The target was a universal stress protein from Pseudonocardiaceae.

Target sequence: MNERTVLVGIDGSAESHAALRWACRYAAQLGKPLCAVAVWQDQLQFGPAAVFPEPEFEAEARSWLDTALSDVPAELTPVEVSTRIGRGDPARVLTDLAEDADVLVLGNRGRGPLRGALLGSVALRCAHHARCPVVLVADDAAENDGGPG

Starting minibinder sequence: SEEERRIARAAKSLARKTMHAIPPGEYIEIYHKGPGFYLEIRPIIENGVVKSYNVILKLDSGRVFEFDMLPNDNN

The two are predicted to dock like this:
């Protein structure tokens, strides 16, 4: 296992797809392996509620990874690409994995007047807690990704 | 102090290494919590193009340094 993996977080957003493209280019340019991570968590979005079935949320996280990776141009593909599904608080999962990473790459959701307020909370928490550098990528800085259209 | 100068030098070196790997025009932000410091690097955009990067270095002492760096310049 290489100790200098480029770690990228994927959550189905356009910003996370831009982050993946950037991370792929960075990793390929430096000859480093890349690991794409999606994290699902038990849903308590509306206060104390029963935990929803795990397979549905895990499958969604896997779908995020599959979709994002399918959109990466072949010329940006790093030498080694792996995937990982995490469970729990995304910021904690990502910062824990970041202890062994060269860099953590995330989307910042940078569109319009106030960007990243809700989706940026994971990125901001990682920026403050990860032990490796955290790179935040805006969707507007990347070429258009072909999403499902 | 000498320690503060060393920390600031390390932060500038990190910023330069990162910017060297980034093509012009990329909108990225970089944050790094290191020993005794916290580094923030944010793009300065003019006319839709990244012109330079603003660097904010915060030391555990509470001191804050702020300066700009060009993407492919040693300054």
């Amino acid at each position: 296992m290489n100790e200098r993996t480029v770690l990228v977080g994927i959550d189905g957003s356009a910003e996370s797809h831009a982050a993946l493209r950037w991370a792929c280019r960075y990793a390929a340019q430096l000859g480093k392996p890349l690991c794409a991570v999606a994290v699902w968590q038990d849903q308590l979005q509306f206060g104390p509620a029963a935990v929803f079935p795990e397979p549905e949320f895990e499958a969604e996280a896997r779908s995020w990874l599959d979709t994002a990776l399918s959109d990466v141009p072949a010329e940006l593909t790093p030498v080694e690409v792996s995937t990982r599904i995490g469970r729990g608080d995304p910021a904690r999962v990502l910062t824990d994995l970041a202890e062994d990473a060269d860099v953590l790459v995330l989307g910042n959701r940078g569109r319009g007047p106030l960007r990243g307020a809700l989706l940026g909370s994971v990125a901001l928490r990682c920026a403050h807690h990860a032990r490796c550098p955290v790179v935040l990528v805006a969707d507007d800085a990347a070429e258009n990704d072909g999403g499902p259209g | 102090s000498e320690e503060e100068r060393r920390i600031a030098r390390a932060a500038k070196s990190l910023a330069r290494k990162t910017m060297h790997a980034i093509p012009p025009g990329e909108y990225i932000e970089i944050y790094h919590k290191g020993p005794g410091f916290y580094l923030e690097i944010r793009p300065i955009i003019e006319n839709g193009v990244v012109k330079s990067y603003n660097v904010i270095l915060k030391l555990d002492s509470g001191r804050v340094f702020e300066f700009d760096m060009l993407p492919n310049d040693n300054n």

All structures and outcomes here were computational predictions, judged at the binding interface rather than measured.

In trial 1, Lys33→Ile left the binder's predicted hold on the target far looser than the starting design's. This loop lysine had only grazed the target's His128 and Ala130. The variant could not be placed reliably, so the cause was unclear, and the starting design remained the working design.

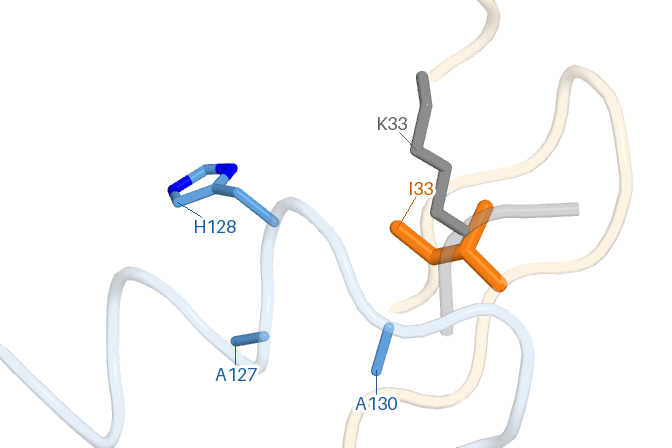
Lys33→Ile laid onto the earlier pose near the target's Ala127, His128 and Ala130, with the old side chain gray, the new one orange and target residues blue. Each close-up shows one of several predicted models, with close polar atoms joined by dashes; a bond that most other predictions lack is treated as absent in the text.

Next to the working design, the Ile28→Val + Leu70→Ser variant of trial 2 was predicted to bind better. On the binder's first strand, Ile28 had rested against the target's Trp22, Val135 and Val137, whereas the smaller valine kept only Trp22. Loop position 70 had no lasting contact either way. The contacts did not explain the gain, and both mutations were carried forward.

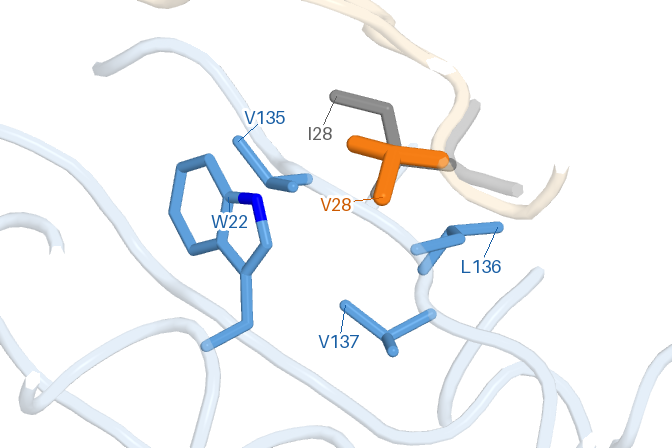
Ile28→Val with the target's Trp22, Val135, Leu136 and Val137.

Trial 3, Thr18→Val + Pro24→Lys, gave a worse predicted binder than the working design. Neither the helix position 18 nor the loop position 24 consistently touched the target, before or after. The binder's Glu26 gained a hydrogen bond to the target's Trp22, which left the decline unexplained.

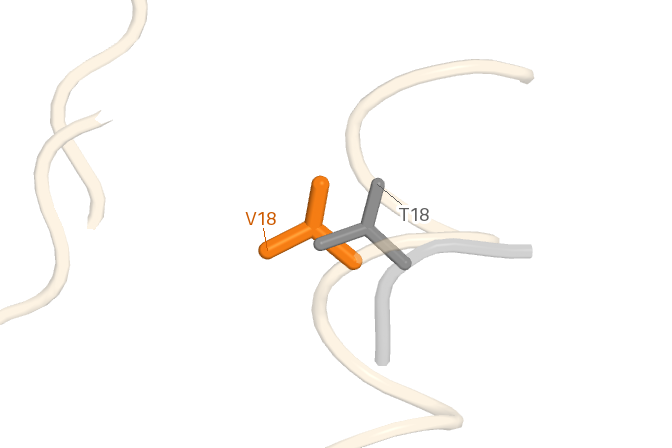
Thr18→Val, with no target residue close enough to draw.

Trial 4 evaluated Glu29→Lys + Ile30→Phe, which was expected to bind far more weakly. In the binder's first strand, Glu29 had paired backbone to backbone with the target's Leu136, and Ile30 had brushed Pro133, Val134 and Val135. No dependable pose emerged. A bulky ring may have crowded the paired strands, but its effect could not be separated from the charge reversal.

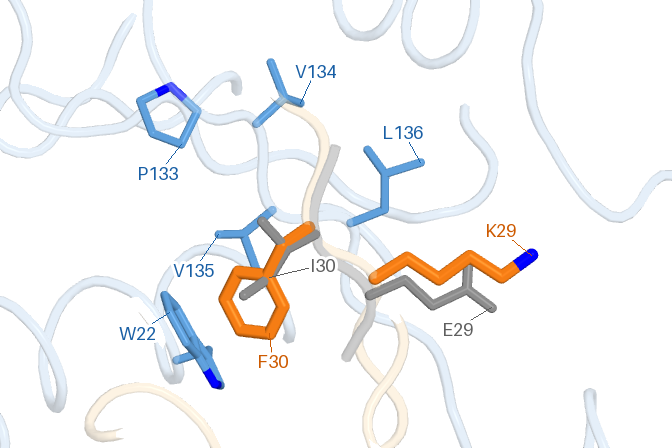
Glu29→Lys + Ile30→Phe with the target's Trp22 and Pro133 to Leu136.

Following Ala8→Ile in trial 5, the modelled complex was less stable. Neither side chain at this position in the binder's first helix engaged the target. The binder's Val28 picked up the target's Val137, but nothing at the interface accounted for the loss.

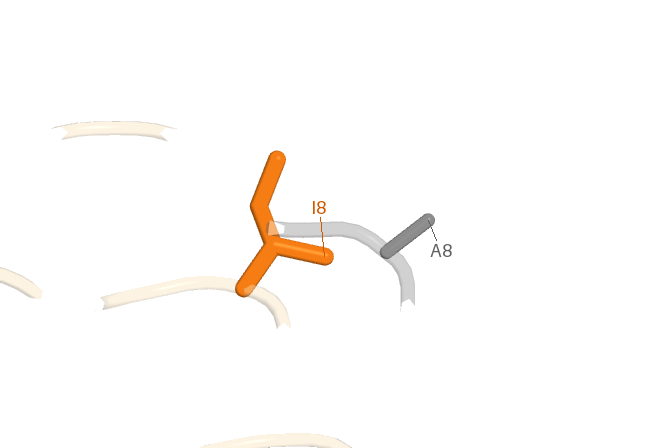
Ala8→Ile, with the old binder laid onto the new pose and no target residue near enough to draw.

In trial 6, Tyr27→Trp loosened the predicted hold. The binder's Tyr27 had lain against the target's Ala138 and Asp140 and shared a backbone hydrogen bond with Ala138. Tryptophan retained only the Asp140 contact, although the binder's Val28 again reached the target's Val137. The larger ring probably disturbed this end of the strand pairing.

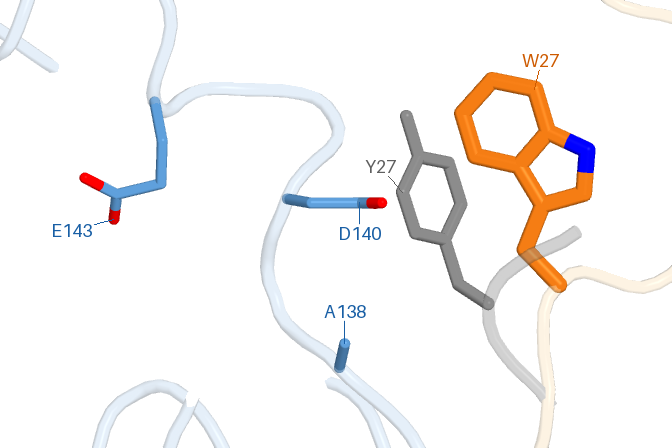
Tyr27→Trp with the target's Ala138, Asp140 and Glu143.

The Glu29→Leu + Tyr38→Asn variant of trial 7 was predicted to bind far worse than the working design. Leu29 preserved the backbone bond to the target's Leu136. On the binder's second strand, Tyr38 had hydrogen-bonded to the backbone of the target's Ala127 and leaned on Ala127 and His128, all of which asparagine gave up. The drop could not be assigned to either mutation alone.

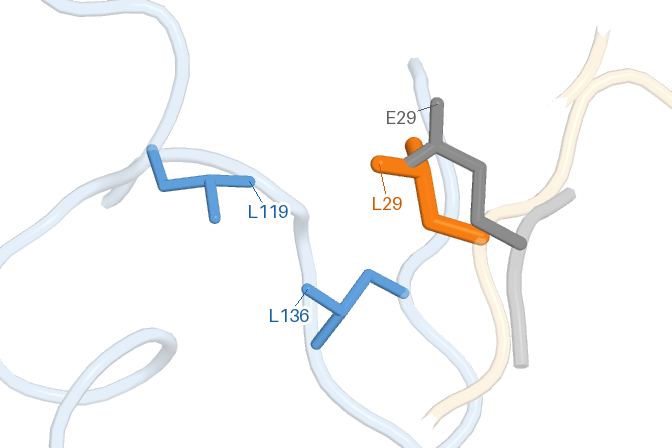
Glu29→Leu with the target's Leu119 and Leu136.

Trial 8, Val28→Thr + His32→Phe, produced a poorer binder in the predictions. Thr28 kept the target's Trp22 and added Val135, while Phe32, further along the same strand, sat against the target's Pro133 as histidine had. A hydroxyl among nonpolar side chains may have been costly, though the threonine was not tested alone.

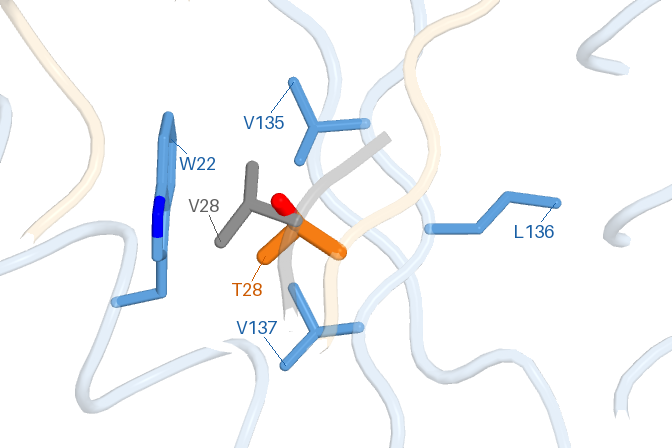
Val28→Thr with the target's Trp22, Val135, Leu136 and Val137.

Trial 9 evaluated Tyr38→Leu, which was computed to bind far more strongly and became the working design. Like asparagine, leucine gave up the contacts with the target's Ala127 and His128, so their loss alone was unlikely to explain trial 7. Here the pose shifted and brought in the binder's first helix. Its Lys17 met the target's Tyr26 and formed a salt bridge with Asp102, while its Thr18 settled against the target's Trp22. The benefit seemed to come from this repositioning, since leucine itself made no lasting contact.

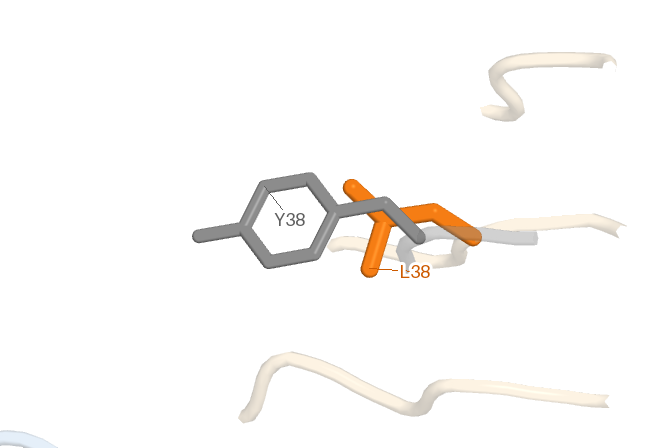
Tyr38→Leu, with the old binder laid onto the new pose and no target residue within drawing range.

Following Ile22→Val in trial 10, the modelled complex was about as stable as before. Both side chains at this binder loop position only skimmed the target's Trp22, so the lost methyl group apparently mattered little. The binder's Arg42 gained packing against the target's Asp140, but the mutation was not kept.

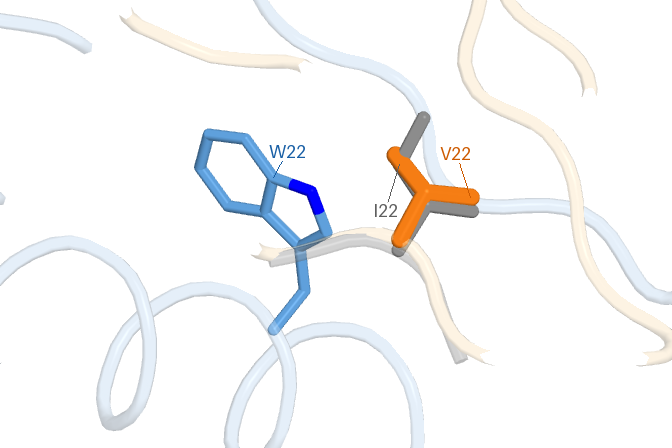
Ile22→Val with the target's Trp22.

In trial 11, Lys17→Tyr + Arg42→Leu weakened the predicted hold. The binder's Lys17 had lain along the target's Tyr26 and Leu30 and paired with Asp102, despite the like charge of nearby Lys32. Tyrosine merely grazed Tyr26 and Leu30. On the binder's second strand, leucine reduced Arg42's salt bridge with the target's Asp140 to simple packing. The binder's Lys33 also lost a hydrogen bond to the backbone of the target's His128. Removing the charge pairs plausibly drove the decline.

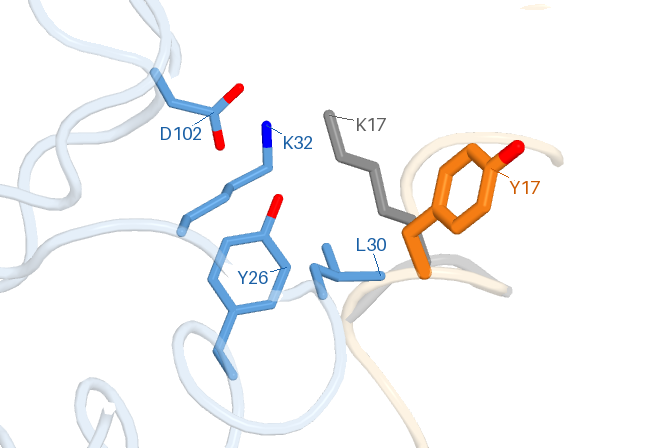
Lys17→Tyr with the target's Tyr26, Leu30, Lys32 and Asp102.

Next to the working design, the Glu26→Trp + Arg42→Leu variant of trial 12 had worse predicted binding. Glu26, on the binder's first strand, had touched the target only lightly, whereas tryptophan pressed against Glu15, Ala18 and Val137 to Asp139. The binder's Thr18 and Pro23 also gained contacts with the target's Trp22. However, the salt bridges to the target's Asp140 and Asp102 disappeared, as did hydrogen bonds from the backbone of the binder's His20 and Ala21 to the target's Gln29 and Arg25. The extra packing apparently did not compensate.

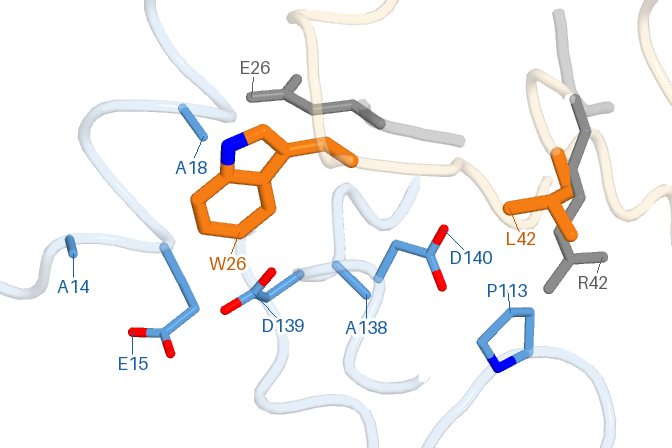
Glu26→Trp + Arg42→Leu with target residues including Glu15, Ala18 and Ala138 to Asp140.

Trial 13, Glu29→Val, gave about as good a predicted binder as the working design and was not kept. Valine preserved the backbone bond to the target's Leu136 and added packing on Pro113. The binder's Tyr27 reached the target's Gly112 backbone, and its Leu38 and Glu40 reached Leu114, all without clear benefit.

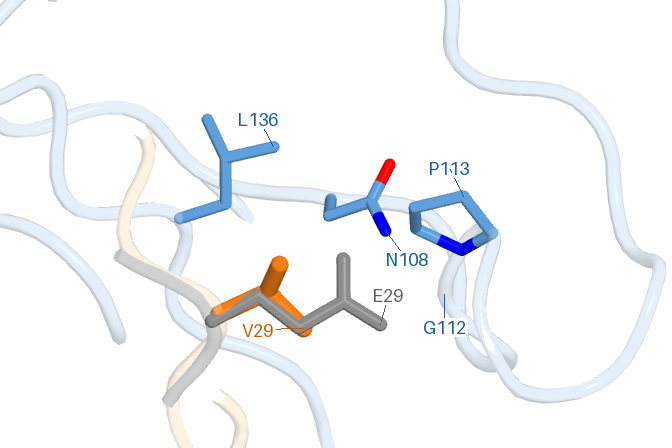
Glu29→Val with the target's Asn108, Gly112, Pro113 and Leu136.

Trial 14 evaluated Glu29→Arg + Tyr31→His, which was expected to bind about as strongly and was also set aside. Arg29 kept the backbone bond to the target's Leu136. Like the tyrosine it replaced, His31 rested on the target's Ala127 and Leu136 and paired with the Val134 backbone. This tolerance of a positive charge at binder position 29, albeit in a later design, made Phe30 the likelier culprit in trial 4.

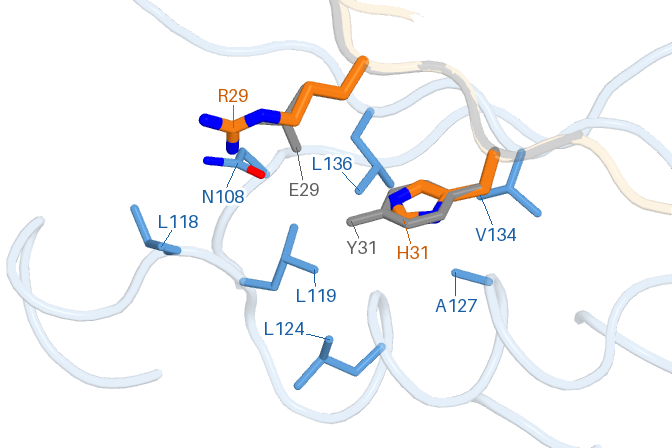
Glu29→Arg + Tyr31→His with target residues including Ala127, Val134 and Leu136.

Following Glu26→Arg in trial 15, the modelled complex was less stable. Arginine turned light contacts into firm packing on the target's Ala18 and Val137 to Asp139. Meanwhile, the binder's Lys17 lost the target's Tyr26 and Asp102, and its Ala21 lost the bond to Arg25. As with tryptophan, a larger side chain here seemed to ease the binder's helix off the target.

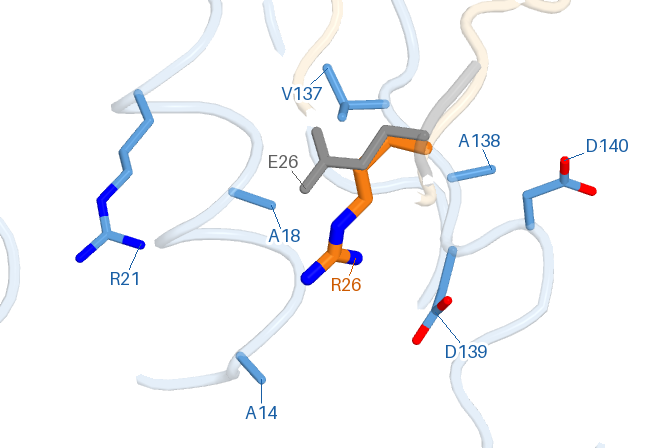
Glu26→Arg with target residues including Ala18, Arg21 and Val137 to Asp140.

In trial 16, Lys17→Gln + Arg42→Tyr left the predicted hold looser. Glutamine only brushed the target's Tyr26, and tyrosine only brushed Asp140. Neither neutral side chain could form a salt bridge, which echoed trial 11, although their separate contributions remained unknown.

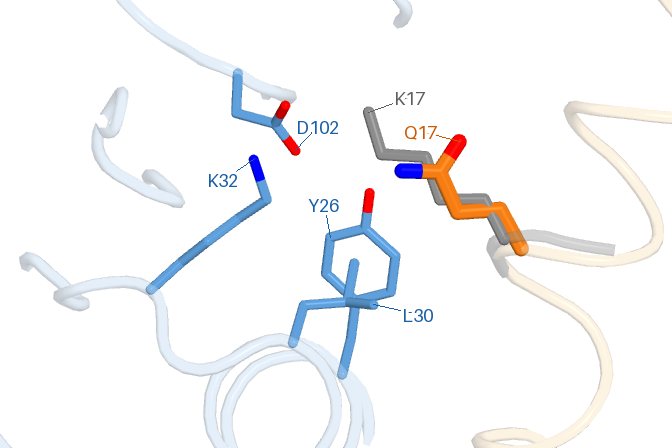
Lys17→Gln with the target's Tyr26, Leu30, Lys32 and Asp102.

The best design overall came from trial 9 and carried Ile28→Val + Tyr38→Leu + Leu70→Ser. It had a confidently modelled interface and was predicted to bind far better than the starting design.

Final sequence: SEEERRIARAAKSLARKTMHAIPPGEYVEIYHKGPGFLLEIRPIIENGVVKSYNVILKLDSGRVFEFDMSPNDNN

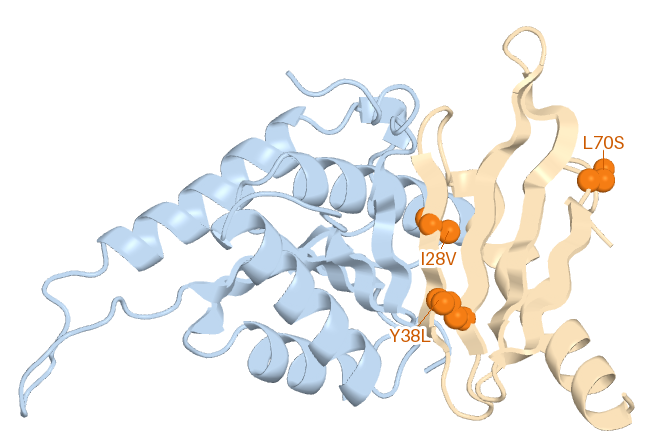
The final complex, with the target pale blue, the binder pale orange and side chains that differ from the start as orange spheres.

For this target, the predictions favored a binder strand whose positions 27, 29 and 31 paired through the backbone with the target's Ala138, Leu136 and Val134. Tyrosine suited binder position 27, position 29 accepted glutamate, valine or arginine, and position 31 took tyrosine or histidine. Between them, the compact nonpolar Val28 and Ile30 covered the target's Val135, with Val28 also reaching Trp22 and Val137.

They also favored a binder helix with Thr18 and Ala21 against the target's Trp22 and Tyr26, an arrangement that came with leucine at binder position 38. Long, positively charged side chains were preferred at binder positions 17, 33 and 42, facing the target's Asp102, His128 backbone and Asp140, though only position 33 was tested alone.

The changes to avoid were tryptophan at binder position 27, larger side chains at 26, isoleucine at 33 or 8, removal of the salt bridges and, less certainly, an aromatic ring at 30. Added contacts did not improve predicted binding when they came at the expense of the strand pairing or the helix's grip.